An exposed tryptophan, sitting in a loop at the end of a β-strand, gives this site its character: a broad aromatic surface with open backbone around it. It belongs to a STAS domain-containing protein from Streptomyces, our target. STAS domains are best known from sulfate transporters and from bacterial proteins that regulate sigma factors.

Target sequence: MITMDVQCSGGSVLAKVSGNLDDEAGAALQRALEGVTGFERDLMVDLHGMVSMDADGLLHLLDLHRRAEGLGLRVLAIGWQPQPQRLMAEVAGIPGPGSAVGERYALAGFRRLIEERAQRARDRADFAAGWLPRA

Our binder is a small helical protein of 67 residues, and we begin here.

Starting binder: FSRSERLLVEVGFLVDEAINIALEAGDFETANRLWDEVNKAVREDDDRAFRRLRREARAYIRRERAR

The tryptophan is the target's Trp80. Beside it run strands that offer the binder a greasy strip, with the target's Leu14, Met44, Leu76 and Ile78, edged by charged residues such as the target's Lys16, Asp42 and Arg74. The starting binder lays two helices across this. From its first helix, Phe13 reaches the strands, and Glu5 forms a salt bridge with the target's Lys16. From its second, Trp35 meets the target's Trp80, while Asn39 and Arg43 hydrogen-bond to backbone in the Trp80 loop. Phe1, in the loop before the first helix, covers the target's Gln7, Ser9, Ser12 and Leu14.

Every structure here is a model, and every change in binding is a structure prediction model's own rating of that variant's interface, not a laboratory measurement. Each round tries one substitution on the running best, and we keep it only if the prediction improves.

## Round 1: Val11 to Ala

We start in the first helix, with Val11 to Ala. Val11 makes no lasting contact with the target, so this substitution trims a side chain that isn't part of the interface.

The modelled interface improves, and Ala11 joins the running best. Ala11 touches nothing on the target either. The one visible gain is nearby, where the binder's Leu8 now also meets the target's Leu14. The contacts don't say how a smaller residue at 11 brings that about.

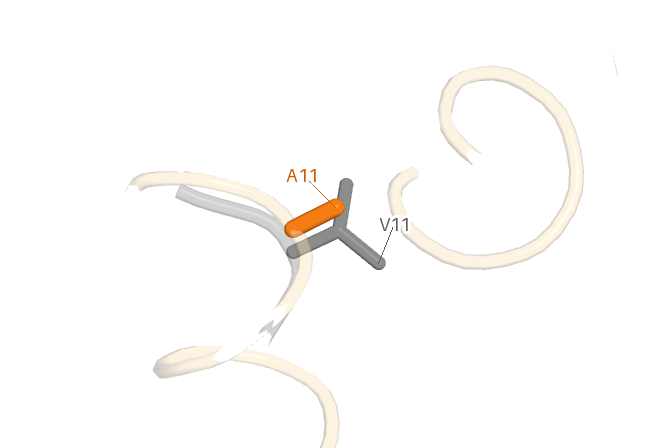
Val11 to Ala, with the old side chain in gray and the new one in orange; target residues are blue in these close-ups, but none lies near enough to be drawn here. Dashes in these pictures mark polar contacts in a single prediction; only those that persist from model to model count as bonds in the text.

## Round 2: Arg43 to Met

Next, the second helix: Arg43 to Met. Arg43 hydrogen-bonds to the backbone of the target's Trp80 and rests against the target's Gln81.

Predicted binding is far weaker, so Arg43 stays. Met43 only grazes the target's His48, Trp80 and Gln81. Methionine is long enough to reach the loop but has no charge and can't replace the hydrogen bond, which probably accounts for much of the loss.

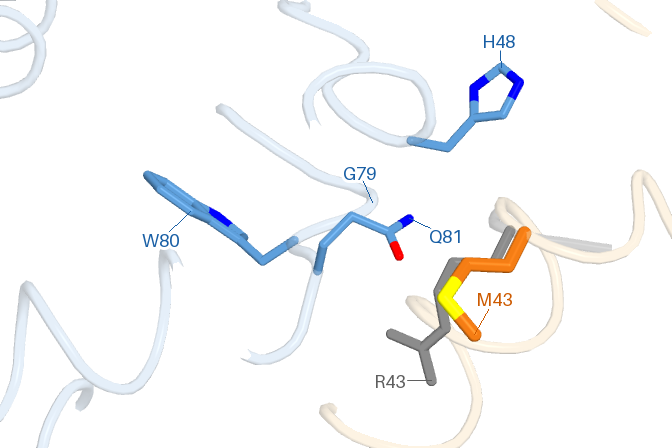
Arg43 to Met, near the target's His48, Gly79, Trp80 and Gln81.

## Round 3: Trp35 to Tyr

Here one aromatic replaces another: Trp35 to Tyr. In the running best, Trp35 lies against the target's Trp80, Ala100, Glu103 and Arg104, and hydrogen-bonds to Glu103.

The substitution is predicted to destabilize the complex severely, and we set it aside. Tyr35 still meets the target's Glu103 and Arg104 and gains a hydrogen bond to the backbone of the target's Tyr105, but it loses Trp80 and Ala100. The binder's Asp16 and Asn20 also let go of the target's Arg104. A likely reason is size, since tyrosine is the smaller ring and covers less surface.

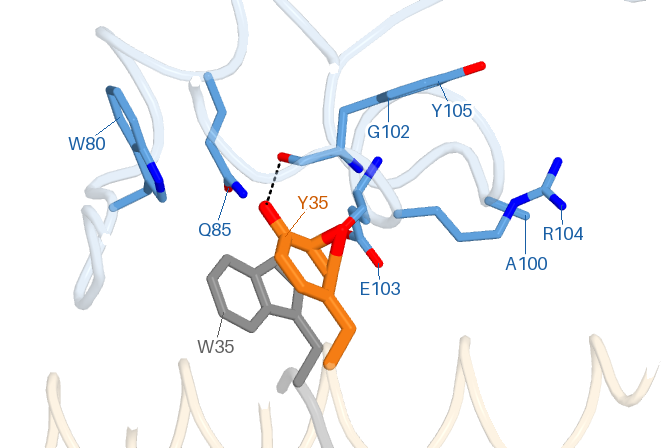
Trp35 to Tyr, among target residues including Trp80, Ala100, Glu103, Arg104 and Tyr105.

## Round 4: Leu23 to Ile

Now a subtle one, Leu23 to Ile, toward the end of the first helix. Leu23 makes only light contact with the target's Val101 and Arg104.

The modelled interface deteriorates, and leucine remains. Ile23 brushes the target's Arg104 and Tyr105 instead. The two side chains are equally greasy and differ only in shape, and such faint contacts don't really explain the result.

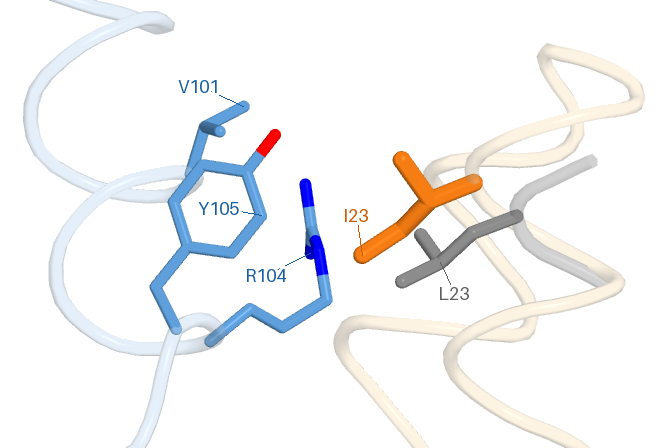
Leu23 to Ile, near the target's Val101, Arg104 and Tyr105.

## Round 5: Asp16 to Asn

This substitution removes a charge and changes little else: Asp16 to Asn. Asp16 sits against the target's Leu76 and forms a salt bridge with the target's Arg104.

Predicted binding drops a long way, so the running best keeps its aspartate. Asn16 still touches the target's Leu76, but the salt bridge is gone. Contacts from the binder's Asn20, Asn32 and Trp35 to the target's Arg104 and Ala100 disappear as well. The simplest inference is that the negative charge matters opposite the target's positive arginine.

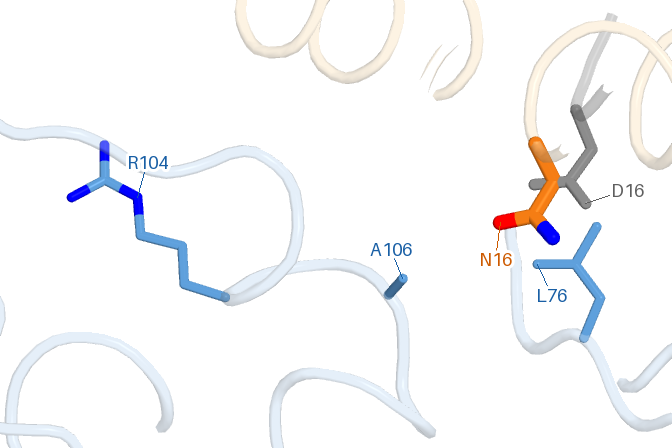
Asp16 to Asn, near the target's Leu76, Arg104 and Ala106.

## Round 6: Asn20 to Gln

One turn further along the helix we try Asn20 to Gln, the same chemical group on a longer arm. Asn20 hydrogen-bonds to the target's Arg104.

The complex is predicted to be less stable, and Asn20 stays. Gln20 loses the hydrogen bond and just skims the target's Ala106. The binder's Leu8 and Asn32 each lose a contact too. The extra length may carry the polar group past its partner.

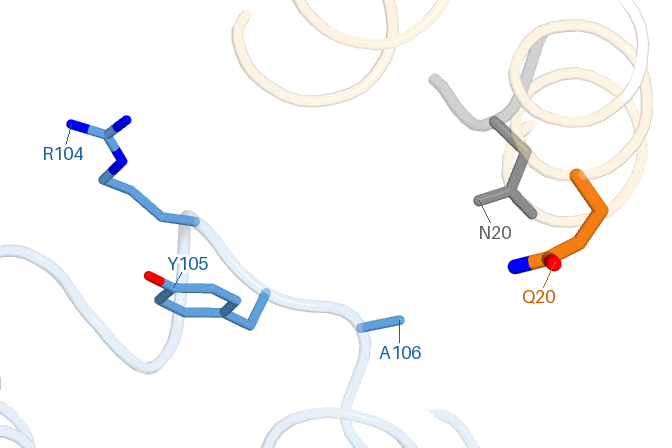
Asn20 to Gln, near the target's Arg104, Tyr105 and Ala106.

## Round 7: Phe1 to Tyr

Back to the very start of the chain, with Phe1 to Tyr. Phe1 nestles among the target's Gln7, Cys8, Ser9, Ser12 and Leu14.

The modelled interface deteriorates sharply, so phenylalanine holds its place. Tyr1 keeps only the target's Gln7 and Ser9. Further away, the binder's Asp16 and Asn20 lose their bonds to the target's Arg104. Tyrosine adds a polar hydroxyl to the ring, which may suit the greasy Leu14 end of this patch poorly.

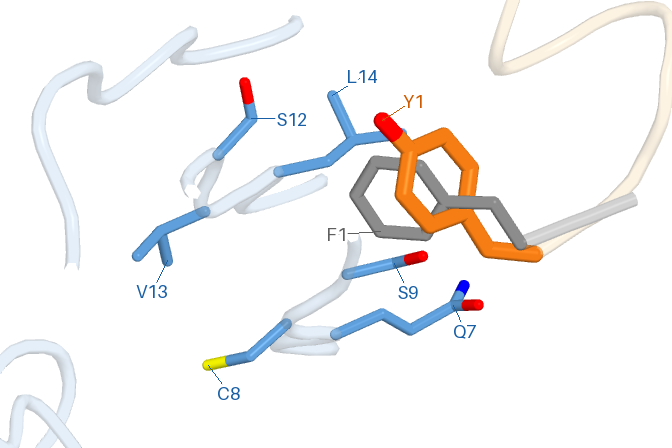
Phe1 to Tyr, among target residues including Gln7, Cys8, Ser9, Ser12 and Leu14.

## Round 8: Asn39 to His

At the Trp80 loop we try Asn39 to His. Asn39 hydrogen-bonds to the backbone of the target's Gly79 and Trp80.

Predicted binding is much weaker, and the substitution goes no further. His39 has only slight contact with the target's Ile78, Gly79 and Trp80, and both hydrogen bonds are lost. The binder as a whole also settles differently on the target, dropping the bonds from its Asp16 and Asn20 to the target's Arg104. Histidine is bulkier than asparagine, and that may be what spoils the fit.

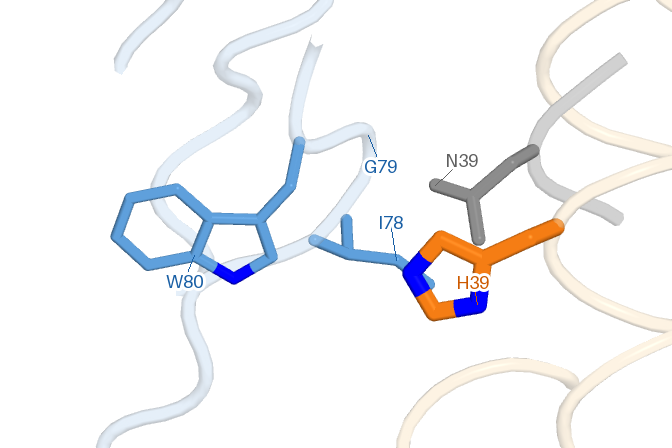
Asn39 to His, beside the target's Ile78, Gly79 and Trp80.

## Round 9: Ile19 to Trp

Can a larger side chain win more surface? The substitution is Ile19 to Trp, in the first helix, where Ile19 rests against the target's Arg104.

It can't, according to the model: the complex is predicted to be destabilized, and isoleucine stays. Trp19 finds no lasting contact with the target, and the binder's Asn20 loses its hydrogen bond to the target's Arg104. Probably the big ring system is simply too large for this spot.

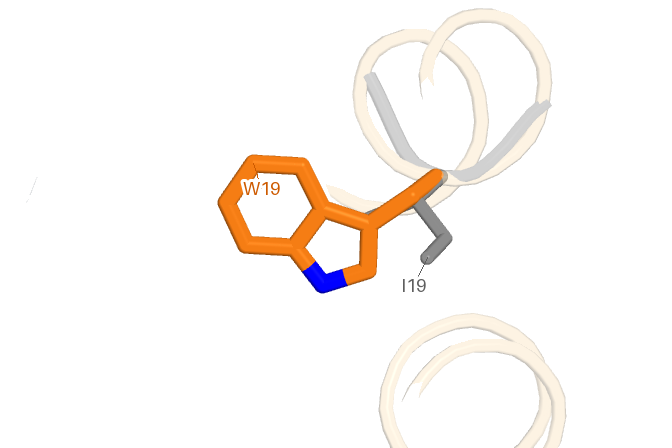
Ile19 to Trp, with the old binder laid onto the new pose; no target residue lies near enough to be drawn.

## Round 10: Arg43 to Gln

We return to position 43 with a polar replacement, Arg43 to Gln. As before, Arg43 bonds to the backbone of the target's Trp80 and lies against the target's Gln81.

The modelled interface again deteriorates sharply, and arginine is retained. Gln43 turns up against the target's His48, without the hydrogen bond to Trp80. Glutamine is polar but shorter and uncharged. Taken with the methionine result, this suggests that neither length nor polarity alone replaces arginine here.

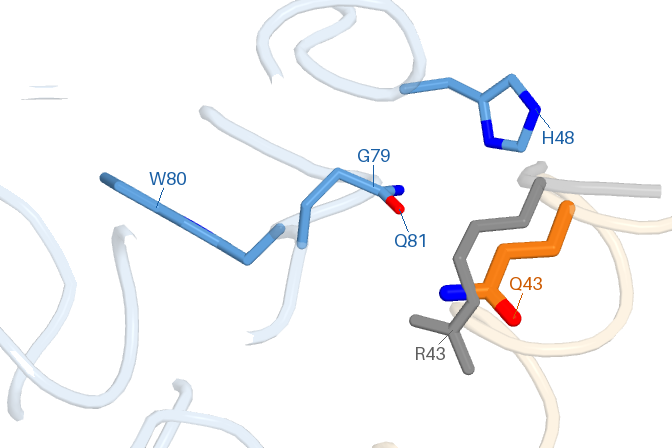
Arg43 to Gln, near the target's His48, Gly79, Trp80 and Gln81.

## Round 11: Phe13 to Met

Now the middle of the first helix, with Phe13 to Met. Phe13 is surrounded by the target's Asp42, Leu43, Met44, Arg74 and Leu76.

Predicted binding falls heavily, so the running best is unchanged. The model doesn't settle on a reliable placement for this variant, so its contacts can't be read. Methionine is greasy but not aromatic, and the flat ring may be what this pocket misses.

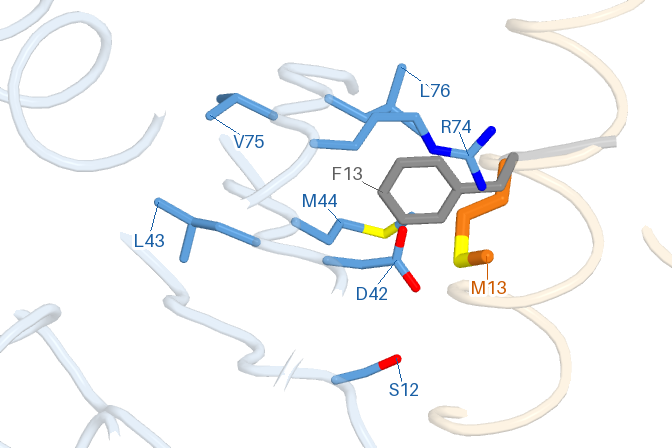
Phe13 to Met, among target residues including Asp42, Leu43, Met44, Arg74 and Leu76.

## Round 12: Phe1 to Ser

Position 1 again, this time with a small polar residue: Phe1 to Ser. The phenylalanine still covers the target's Gln7, Cys8, Ser9, Ser12 and Leu14.

The substitution is predicted to destabilize the complex, and Phe1 survives once more. Ser1 keeps no lasting contact with the target. The inference is easy: serine is too small and too polar to cover this patch.

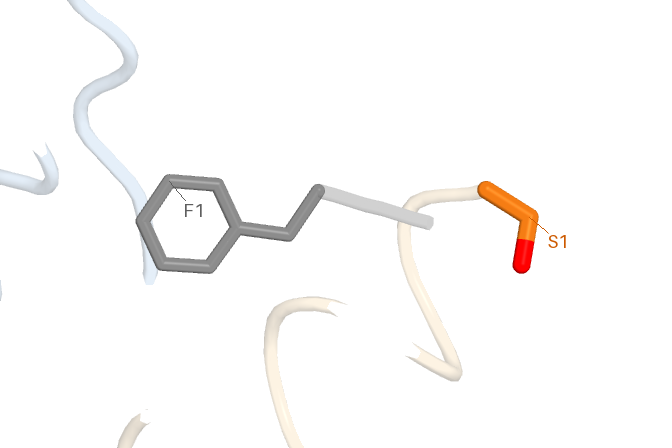
Phe1 to Ser, with the old binder laid onto the new pose; no target residue lies near enough to be drawn.

## Round 13: Phe13 to Tyr

If an aromatic ring matters at 13, tyrosine is a fair test, so we try Phe13 to Tyr. Phe13 has the same neighbors as before, the target's Asp42, Leu43, Met44, Arg74 and Leu76.

The modelled interface is far worse, and phenylalanine stays. Yet Tyr13 touches nearly all the same residues and even gains a hydrogen bond to the backbone of the target's Leu43. The contacts alone don't predict this loss. Perhaps the added hydroxyl costs more in this largely greasy setting than its bond returns.

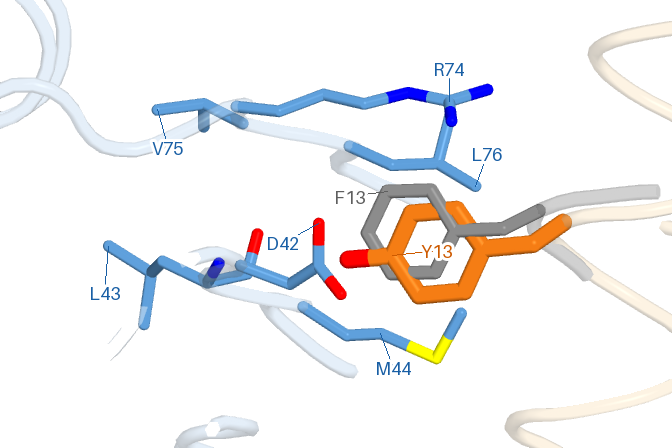
Phe13 to Tyr, among target residues including Asp42, Leu43, Met44, Arg74 and Leu76.

## Round 14: Asn32 to Asp

In the second helix, Asn32 to Asp swaps a neutral side chain for a charged one of nearly the same size. Asn32 hydrogen-bonds to the backbone of the target's Ala100.

Predicted binding is stronger, and Asp32 enters the running best. It keeps the hydrogen bond and now also sits against the target's Ala100. The negative charge may strengthen that bond, though the change in contacts is small.

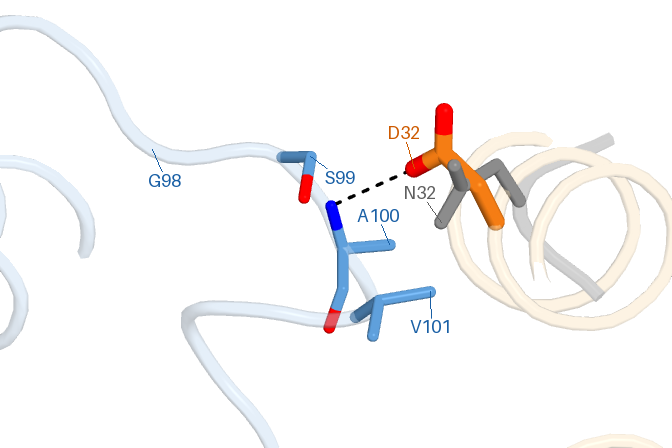
Asn32 to Asp, near the target's Gly98, Ser99, Ala100 and Val101.

## Round 15: Asp32 to Val

The same position is tested from the other side, with Asp32 to Val. Asp32 now holds the backbone of the target's Ala100.

This is predicted to destabilize the complex badly, and aspartate is kept. The model gives no dependable placement for the variant, so we can't list new contacts. Still, valine can't form the side-chain hydrogen bond that both asparagine and aspartate make here, and that is a reasonable explanation.

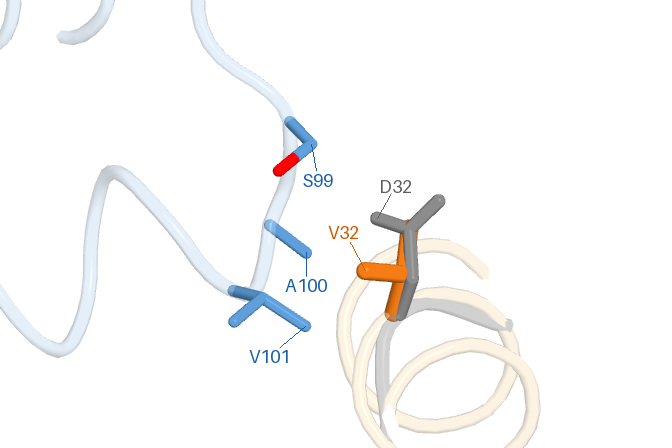
Asp32 to Val, with the variant laid onto the earlier design's pose, near the target's Ser99, Ala100 and Val101.

## Round 16: Phe1 to Tyr, again

Phe1 to Tyr comes back, now with Asp32 in place. Phe1 still covers the target's Gln7, Cys8, Ser9, Ser12 and Leu14.

Predicted binding is weaker, though the drop is less severe than the first time, and Phe1 remains. Tyr1 holds the target's Gln7, Cys8 and Ser9 and gains a hydrogen bond to the backbone of Ser9. It loses the target's Ser12 and Leu14, as it did before. Again, the polar hydroxyl may be a poor match for the greasy end of the patch.

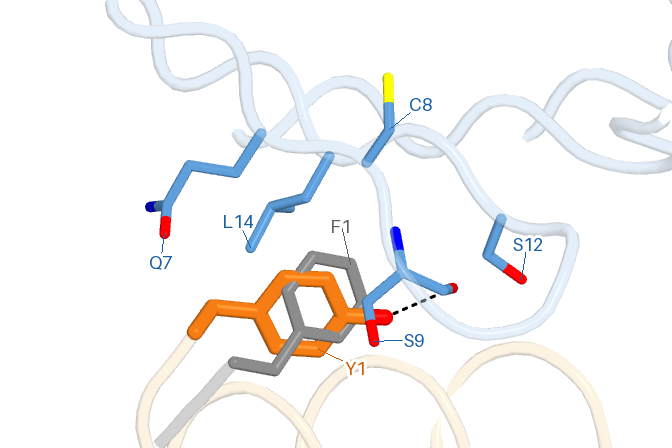
Phe1 to Tyr, near the target's Gln7, Cys8, Ser9, Ser12 and Leu14.

## Round 17: Phe1 to Met

One more substitution at this position: Phe1 to Met, which gives up the ring but stays greasy. The phenylalanine's contacts are those of the previous round.

The modelled interface improves, and Met1 replaces Phe1 in the running best. Met1 touches the target's Cys8, Ser9 and Leu14, fewer residues than Phe1 does, while the binder's Phe13 picks up the target's Val75. Unlike tyrosine and serine, methionine keeps the target's Leu14, which fits its greasy, flexible character. Why it should beat phenylalanine is less clear.

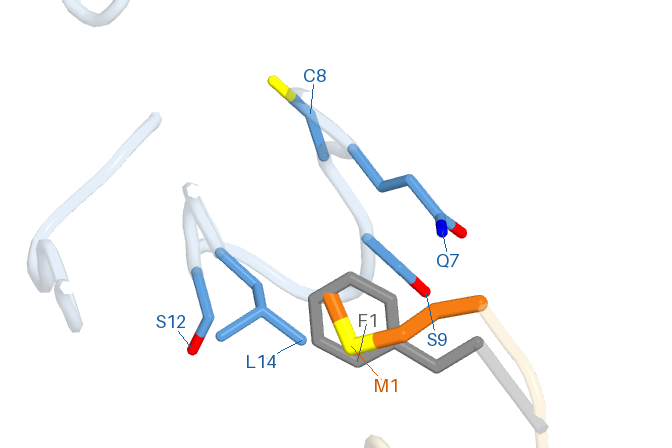
Phe1 to Met, near the target's Gln7, Cys8, Ser9, Ser12 and Leu14.

## Round 18: Ala31 to Lys

Ala31, in the second helix, has no lasting contact with the target. The substitution is Ala31 to Lys, a long, positively charged side chain in place of a very small one.

Predicted binding is much weaker, and alanine stays. Lys31 makes only faint contact with the target's Gly102. So slight a touch doesn't explain so large a loss, though the added bulk and charge are the obvious suspects.

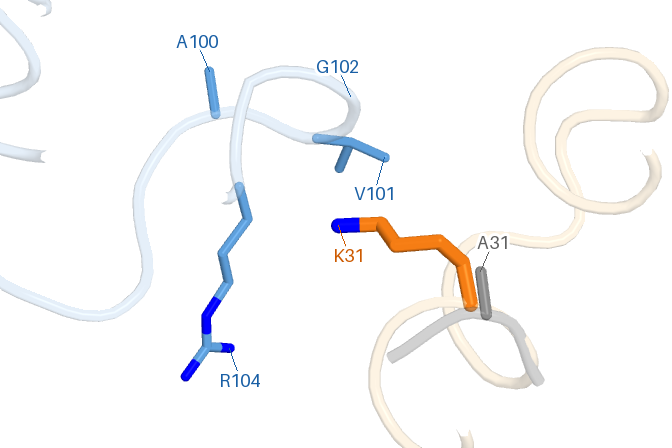
Ala31 to Lys, near the target's Ala100, Val101, Gly102 and Arg104.

## Round 19: Asn20 to Glu

Finally, Asn20 to Glu. In the current running best, Asn20 no longer makes lasting contact with the target, so the substitution adds a negative charge at a quiet position.

Predicted binding is essentially unchanged, and asparagine is retained. Glu20 makes no lasting contact either, which fits the flat result.

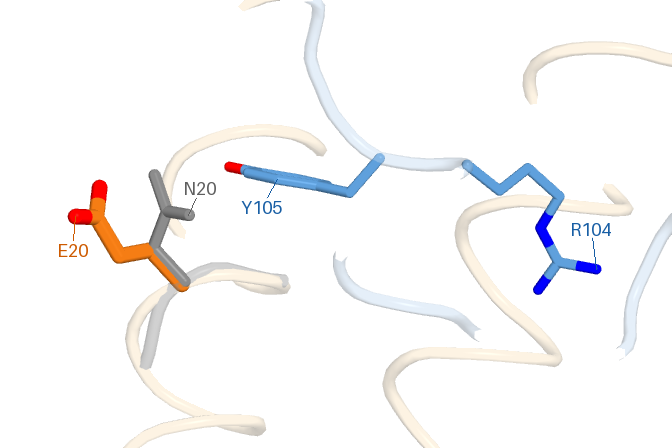
Asn20 to Glu, near the target's Arg104 and Tyr105.

## The design we end with

The overall best is the design from the Phe1 to Met round. It carries three substitutions, Val11 to Ala, Asn32 to Asp and Phe1 to Met, and its predicted binding is far stronger than that of the starting binder.

Final binder: MSRSERLLVEAGFLVDEAINIALEAGDFETADRLWDEVNKAVREDDDRAFRRLRREARAYIRRERAR

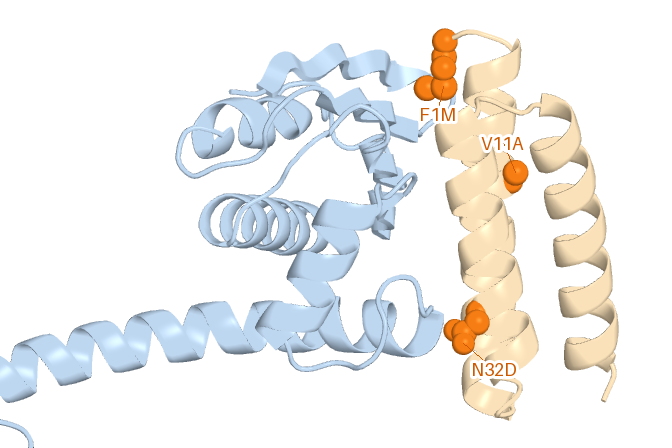
The whole final complex, with the target in pale blue, the binder in pale orange, and the side chains that differ from the start shown as orange spheres.

## What this target wants from a binder

Along the target's strands, the predictions favor greasy side chains, with some precision about which. Position 13 wants phenylalanine: both methionine and tyrosine cost a great deal. Position 1 wants a greasy residue that reaches the target's Leu14. Methionine does best, phenylalanine is next, and tyrosine and serine both lose ground. The binder's Leu8, Val9, Val38 and Val42 also line this surface, but no round tests them.

Around that core, charge and hydrogen bonding count. Aspartate is favored at 16, facing the target's Arg104, and losing its charge is costly. Glu5 pairs with the target's Lys16 and looks sensible, though it is untested. At the Trp80 loop, Asn39 and Arg43 bond to the target's backbone, and none of the replacements tried does their job. Trp35 gives broad aromatic cover that tyrosine doesn't match. At 32, a side chain that can hydrogen-bond is favored, aspartate above asparagine, with valine far behind. That contact is not among the confident ones in the final model, so the reason is less certain than the preference.

The predictions also warn against filling space for its own sake. Tryptophan at 19 and lysine at 31 both hurt, while trimming position 11 to alanine helps. Leucine is preferred over isoleucine at 23, for reasons the contacts leave open. Position 20 depends on its surroundings: glutamine hurts in an earlier design, and glutamate makes no difference in the last one. For a new binder, then, the predictions favor a greasy center with phenylalanine at its heart, a negative charge facing the target's Arg104, and side chains that can hold the backbone of the Trp80 loop.